How can a small protein cover a surface that is both greasy and charged? On the sensory rhodopsin transducer from Cytophagales, this site sets hydrophobic strand residues among lysines, arginines and loops. A binder must shield the nonpolar groups from water while finding partners for any polar groups it buries.

Target sequence: MMHGKTIWSFSAGRIPLNSHGPEPMFTSHDKISILNMTNRDADIAISIFYEDDREMDVKSIVVKSERLRKIRFNDLINPLPIPLDTPFSFVLVSSVPVIVQFSRVITAQRELAGIVVTPYYHPHE

The starting minibinder has 65 residues, with two helices joined by an acidic loop: SEEEANDEFIAMALLLISIINYYSDDDGGDDDDGEGSEEERRMVRMAIPFLRPFAAYLDAQLAAQ

The predicted pose of the binder on its target:
């Protein structure tokens, strides 16, 4: 049986504009945490979609076998950065089953605010 | 069903990811080779052996249906 999924999506991306506190710990961000518990590297393509008609952007990353990798969308600058305070959605496709969690941290006020959300995972066909 | 068993597996894995992230420092430093803090890597090395028997349990329950 498959343990995890290869296709994940999330529709409520929006990298917070403002931060307060020492960088990088207190830099507001959108982040994914990707667990690859398989014995193979996960080759991952993340397609980014915006509300306007700009071209879709695709990010490529690797999560090595038996690793958890945390990636801030703020840090995904190749081929193009994701603009701050701009709604986006993503579709993540992995070469092996993985587990994906989304989180957002906001430090713009003196209080930390955060959310953790499970992205939608797509059934196999 | 197979999908229901995988949903249960994913839920447990997400719980463990949340625990790891709660106790790990997130300093914004990322290495492309998956090197988090040594403590984070230690916790992942503990979590995967926990998840494998749970996966086997779910596989066994599915086969018994």

All structures and binding outcomes here are computed predictions, with no affinity measurements behind them. Each mutant is built from, and compared with, the best design so far. Residues belong to the binder unless marked as the target's.

## Mutant 1: I19E

Problem: I19, in helix 1, has no steady target contact. Is I19E expected to keep, gain or lose binding?

Solution: It is likely to lose a great deal, and no reliable bound arrangement emerges. Contacts do not explain this; perhaps the charge disturbs the binder's own fold. The starting design stays.

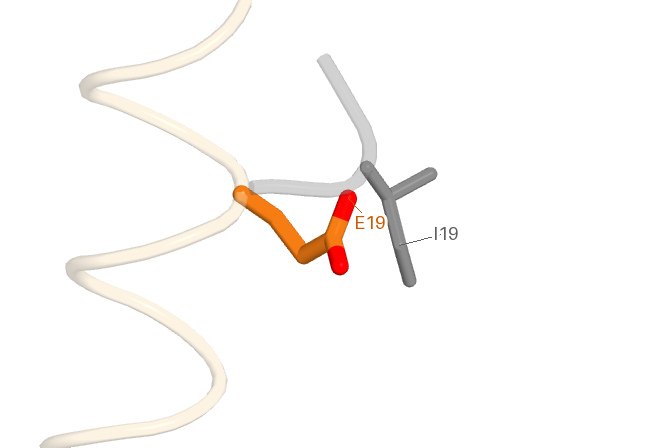
I19E is laid onto the earlier pose, with the old side chain gray and the new one orange; target residues, blue in close-ups, are too distant to be drawn. The close-ups each come from a single predicted structure, whose polar contacts are dashed; a bond that most other predictions lack is treated as absent in the text.

## Mutant 2: I10V/L14Y/D27I/D59I

Problem: In helix 1, I10 rests against target G4, I99 and Y121, and L14 against target I99, Q101 and T118. Loop residue D27 only grazes the target, while D59 in helix 2 meets target M1 and H3. Might this mutant bind more poorly?

Solution: Yes, far poorer binding is expected, and it is discarded. Its placement is uncertain. Resizing two packed side chains may spoil the fit, but no single mutation can be blamed.

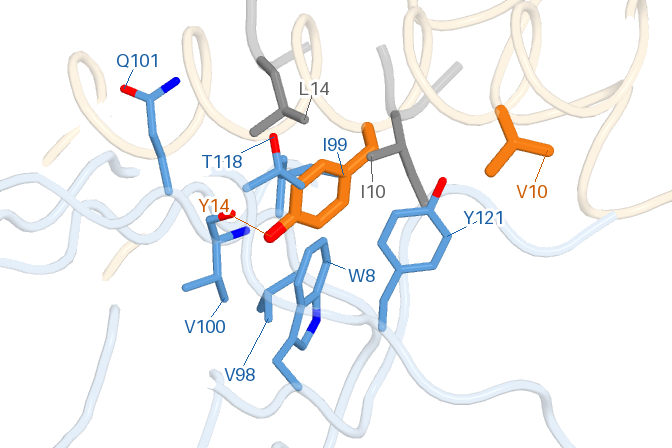
L14Y and I10V are overlaid on the earlier pose near target I99, Q101, T118 and Y121.

## Mutant 3: I20F/D31E/D32K/L51Y

Problem: I20 in helix 1 touches target L68, and L51 in helix 2 touches target M37. Loop residues D31 and D32 lack steady partners. Would I regret ordering this mutant?

Solution: Probably; predicted binding gets much worse, with no convincing complex, so it is dropped. The two aromatic rings may crowd the interface, though the loop mutations could also contribute.

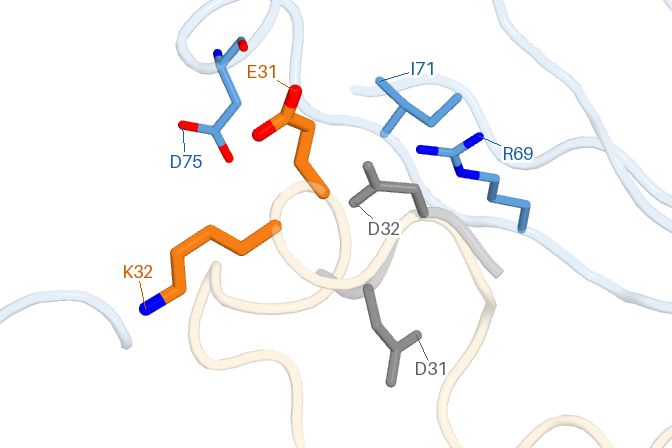
D31E and D32K are overlaid on the earlier pose near target R69, I71 and D75.

## Mutant 4: E40Q

Problem: E40, in helix 2, forms a salt bridge with target K70. Is the binder improved by E40Q?

Solution: It appears not; predicted binding hardly changes, and the starting design stays. Q40 hydrogen-bonds to target K70 and the backbone of target L68, plausibly offsetting the lost charge pair. N6 loses its bond to the backbone of target M2.

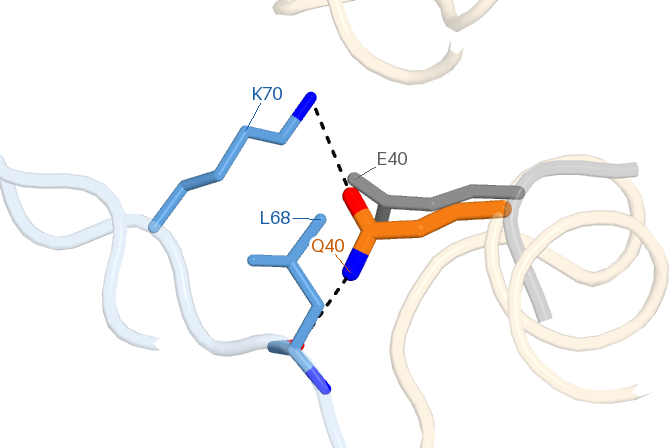
E40Q is shown with target L68 and K70.

## Mutant 5: D7F

Problem: D7, in helix 1, lies against target Y121 and hydrogen-bonds to it. Should I worry that D7F might wreck binding?

Solution: Yes, binding is predicted to worsen sharply, and D7F is dropped. No dependable pose remains. Phenylalanine cannot supply that hydrogen bond, which may be the reason.

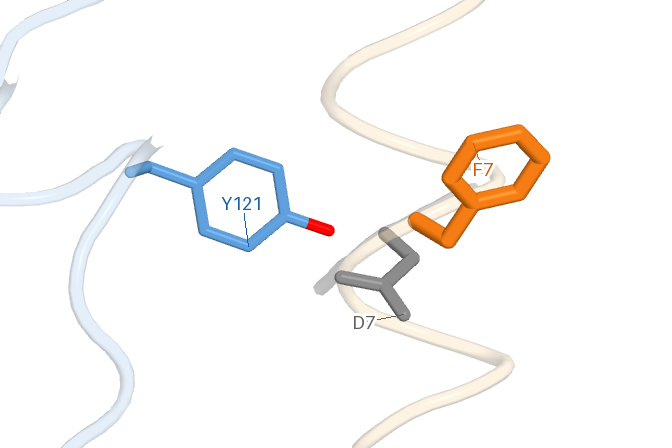
D7F is shown with target Y121.

## Mutant 6: S24T

Problem: S24, at the end of helix 1, just brushes target K70. How would binding shift with S24T?

Solution: It would probably not shift, so the starting design stays. T24 gains a hydrogen bond to target K70, which apparently adds little in this setting.

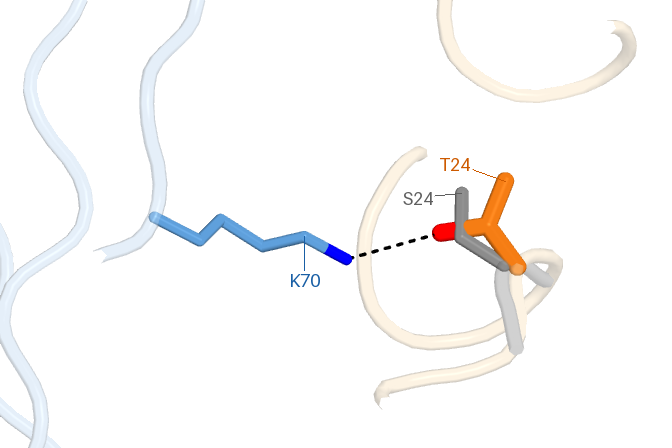
S24T is shown with target K70.

## Mutant 7: Q61E

Problem: Q61, late in helix 2, has no lasting target contact. Is Q61E expected to keep, gain or lose binding?

Solution: It is likely to keep it, and is not adopted. E61 also finds no partner, which may explain the tolerance. Elsewhere, R52 settles against target M37, and N6 loses its bond to target M2.

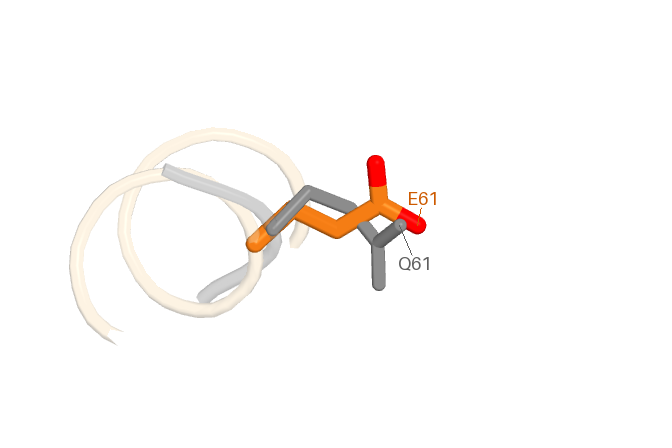
Q61E is shown with no target residue near enough to draw.

## Mutant 8: D26K/D32N/E38P/E40Q

Problem: Loop residue D26 forms salt bridges with target K31 and R72, as E40 does with target K70. D32 in the loop and E38 early in helix 2 lack steady contacts. Might this mutant bind more poorly?

Solution: No; it is predicted to bind better and becomes the best design so far. K26 only skims target M25, but D25 now pairs with target K31 and K70. S24 and Q40 hydrogen-bond to target K70, and Q40 also to the backbone of target L68. N32 and P38 have no steady partners. A rearranged loop may help, but no mutation can take sole credit; E40Q alone makes little difference.

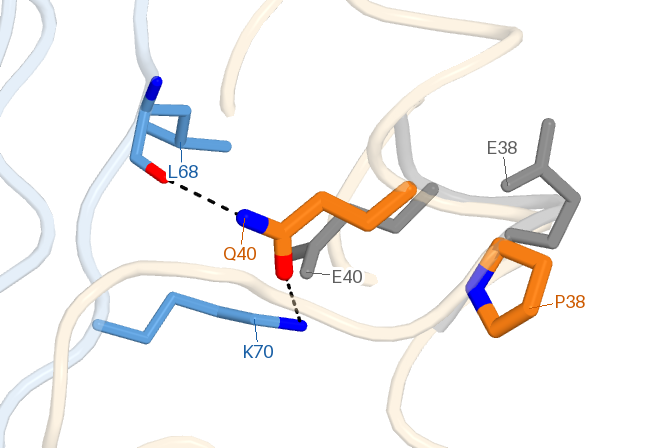
E40Q and E38P are shown with target L68 and K70.

## Mutant 9: I48Y

Problem: I48, in helix 2, nestles against target M37 and E66. Is I48Y something I'd regret ordering?

Solution: Probably; modelled binding gets far worse, so I48 stays. Tyrosine touches the same residues, but R52 loses its hydrogen bond to the backbone of target M37. The ring may displace this part of the helix, at a cost that new loop contacts with target K70 and R72 do not repay.

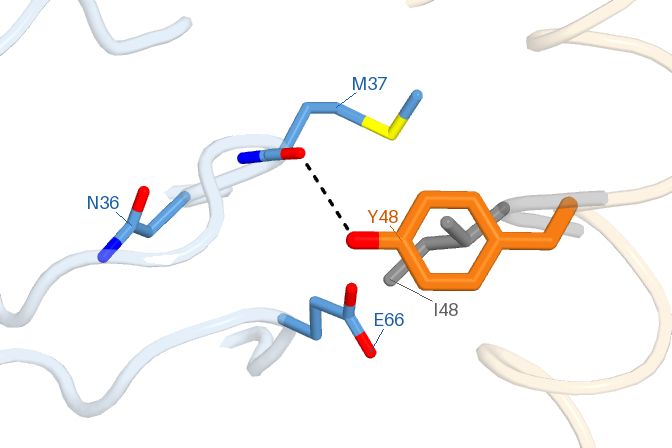
I48Y is shown with target N36, M37 and E66.

## Mutant 10: I20E

Problem: I20 makes a hydrophobic contact with target L68. Is the binder improved by I20E?

Solution: It appears not; predicted binding worsens greatly, and I20 stays. E20 forms a salt bridge with target K70, but S24 and D25 lose their bonds to that lysine, and I17 leaves target L68. The new charge pair seems a poor trade for the packing and bonds it replaces.

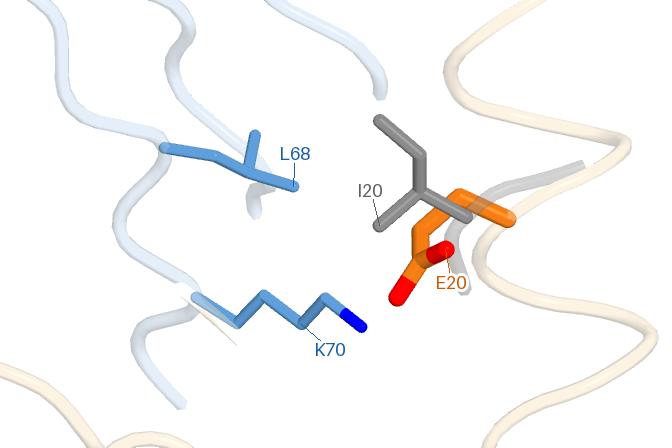
I20E is shown with target L68 and K70.

## Mutant 11: S18K/D25N/D31A/D59G

Problem: S18 in helix 1 hydrogen-bonds to target Q101, and D59 to target H3. D25 pairs with target K31 and K70, while D31 grazes the latter. Should I worry about these mutations?

Solution: Yes, binding is predicted to worsen severely, and they are dropped. The binder cannot be placed with confidence. Lost salt bridges, a bulky lysine or a helix-loosening glycine could each be responsible.

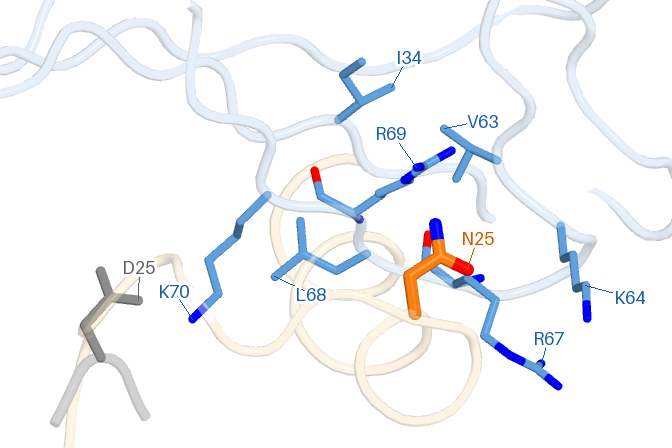
D25N is overlaid on the earlier pose, with target residues including R67, L68, R69 and K70.

## Mutant 12: S24Y/G29I/G34Y/R41Q

Problem: S24 hydrogen-bonds to target K70. In the loop, G29 brushes target R72 and D75, and G34 brushes target R69. R41 in helix 2 lies against the like-charged target R67. How would binding shift with these mutations?

Solution: It would likely weaken greatly, so none is kept. I29 reaches target M25, Y34 makes only glancing contacts, and Q41 bonds to the backbone of target L68. Y24 has no steady partner, and I20 leaves target L68. These losses may outweigh the gains, though the causes cannot be separated.

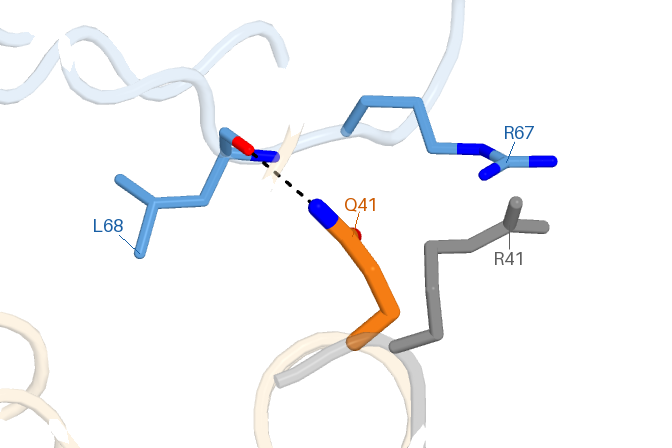
R41Q is shown with target R67 and L68.

## Mutant 13: E8R/S24T/D31N/N32I

Problem: E8 in helix 1 and N32 in the loop lack steady contacts. S24 bonds to target K70, which D31 only skims. Is this mutant expected to keep, gain or lose binding?

Solution: It is likely to keep it, and is not carried forward. T24 bonds to target K70 through both side chain and backbone, while R8, N31 and I32 make little or no contact. Small gains and losses may cancel.

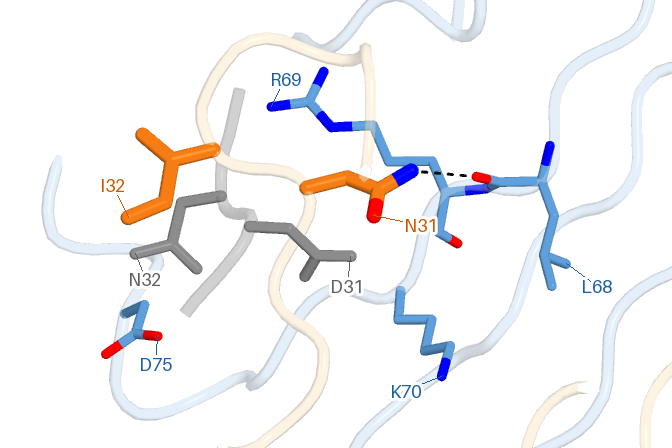
D31N and N32I are shown with target L68, R69, K70 and D75.

## Mutant 14: F9W/I10Y/I20V/E35L

Problem: In helix 1, F9 sits against target H3, M37 and I99, I10 against target G4, I99 and Y121, and I20 against target L68. Loop residue E35 pairs with target K64. Might this mutant bind more poorly?

Solution: Yes, much poorer binding is expected, and it is discarded. No trustworthy complex emerges. Larger rings at positions 9 and 10 may overfill the space around target I99, although neither is tested alone.

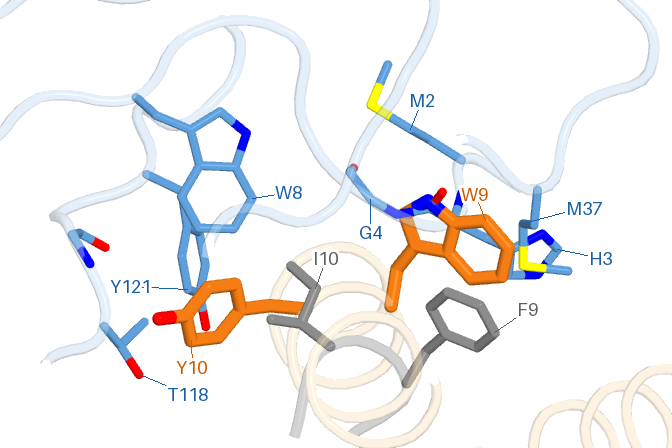
I10Y and F9W are overlaid on the earlier pose near target H3, G4, M37 and Y121.

## Mutant 15: F9A

Problem: F9 spans target H3, M37 and I99. Would I regret ordering F9A?

Solution: Probably; predicted binding falls steeply, with no settled pose, and F9 stays. Alanine's methyl group presumably leaves a gap where the ring links the target's loops and strand surface.

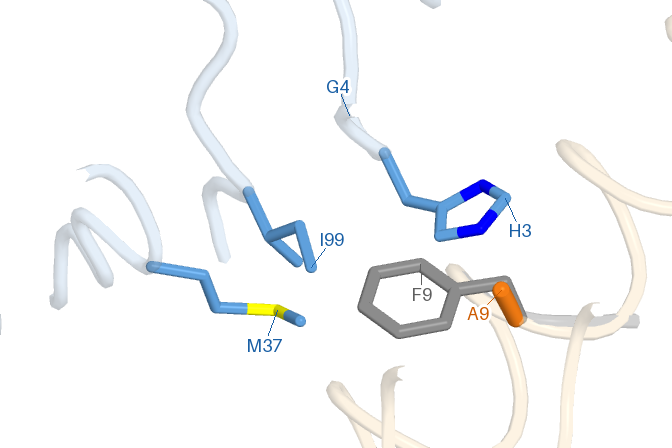
F9A is shown with target H3, G4, M37 and I99.

## Mutant 16: R52V

Problem: R52, in helix 2, forms a salt bridge with target E66 and hydrogen-bonds to the backbone of target M37. Is the binder improved by R52V?

Solution: It appears not; computed binding worsens, so R52 stays. V52 scarcely reaches target M37, and the backbone of G28 loses its bond to target R72. Valine probably lacks the length and polarity this spot needs.

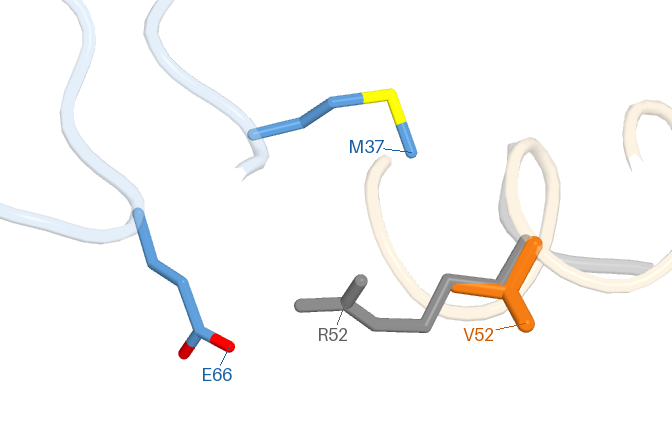
R52V is shown with target M37 and E66.

## Mutant 17: S24T

Problem: In the best design so far, S24 already hydrogen-bonds to target K70. Should I worry that S24T might wreck binding?

Solution: No, it is predicted to enhance it, and T24 is carried forward. Both its side chain and backbone bond to target K70, perhaps steadying the end of the helix. Context seems to matter, since the same mutation brings no gain in mutants 6 and 13.

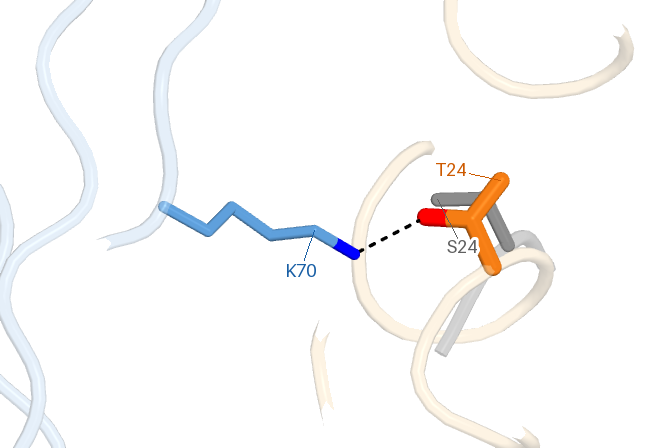
S24T is shown beside target K70.

## Mutant 18: P49A

Problem: P49 lies within helix 2, without steady target contact. How would binding shift with P49A?

Solution: It is predicted to strengthen, making this the best design so far. A49 has no steady partner either, but R41 gains a hydrogen bond to the backbone of target E66, while Q40 loses its packing against target L68. Alanine restores the backbone NH that proline lacks, possibly making the helix more regular.

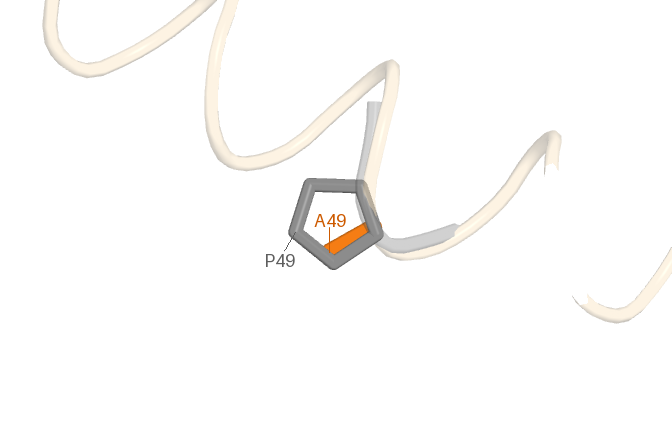
P49A is shown with no target residue near enough to draw.

## Mutant 19: S18T

Problem: S18 hydrogen-bonds to target Q101. Is S18T expected to keep, gain or lose binding?

Solution: It is likely to keep it, and S18 stays. Threonine makes the same bond, and its extra methyl group seems to matter little.

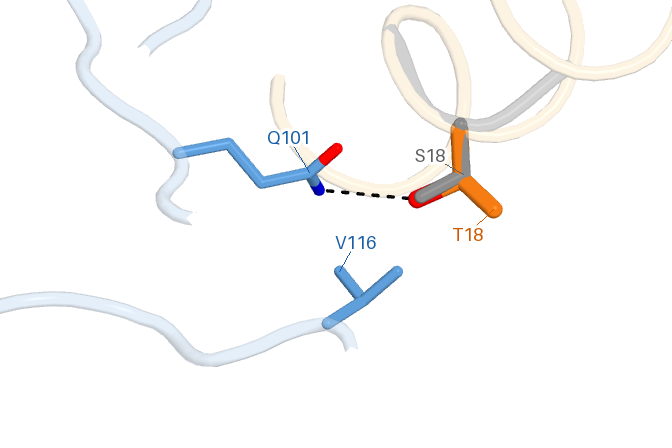
S18T is shown with target Q101 and V116.

## What this target wants

The best design overall is mutant 18, which carries S24T/D26K/D32N/E38P/E40Q/P49A. It is predicted to bind far better than the starting design, and its interface is modelled with confidence.

Final sequence: SEEEANDEFIAMALLLISIINYYTDKDGGDDNDGEGSPEQRRMVRMAIAFLRPFAAYLDAQLAAQ

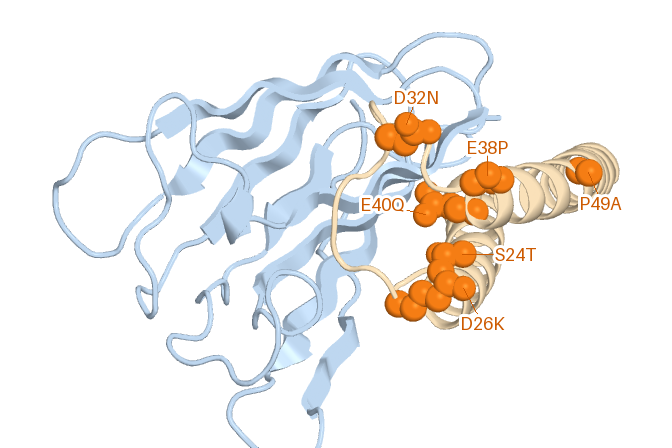
The whole final complex shows the target in pale blue and the binder in pale orange, with side chains that differ from the start as orange spheres.

The predictions favor a closely fitted hydrophobic center. F9, I10, L14, I17 and I20 cover the surface around target I99, L35 and L68, while V44, I48 and L51 extend the cover from target L68 to M37. Phenylalanine suits position 9 and isoleucine suits positions 20 and 48; support for the others comes only from contacts or combined mutations.

Around that center, they favor polar partners: aspartate at 7 for target Y121, a small hydroxyl residue at 18 for target Q101, and arginine at 52 for target E66 and the backbone of target M37. T24, D25 and Q40 together engage target K70. Within helix 2, alanine is preferred to proline at 49.

The predictions argue against larger rings in the packed center, removing the ring at 9, putting hydrophobic residues at 7 or 52, and placing glutamate at 19 or 20, even where it gains a salt bridge.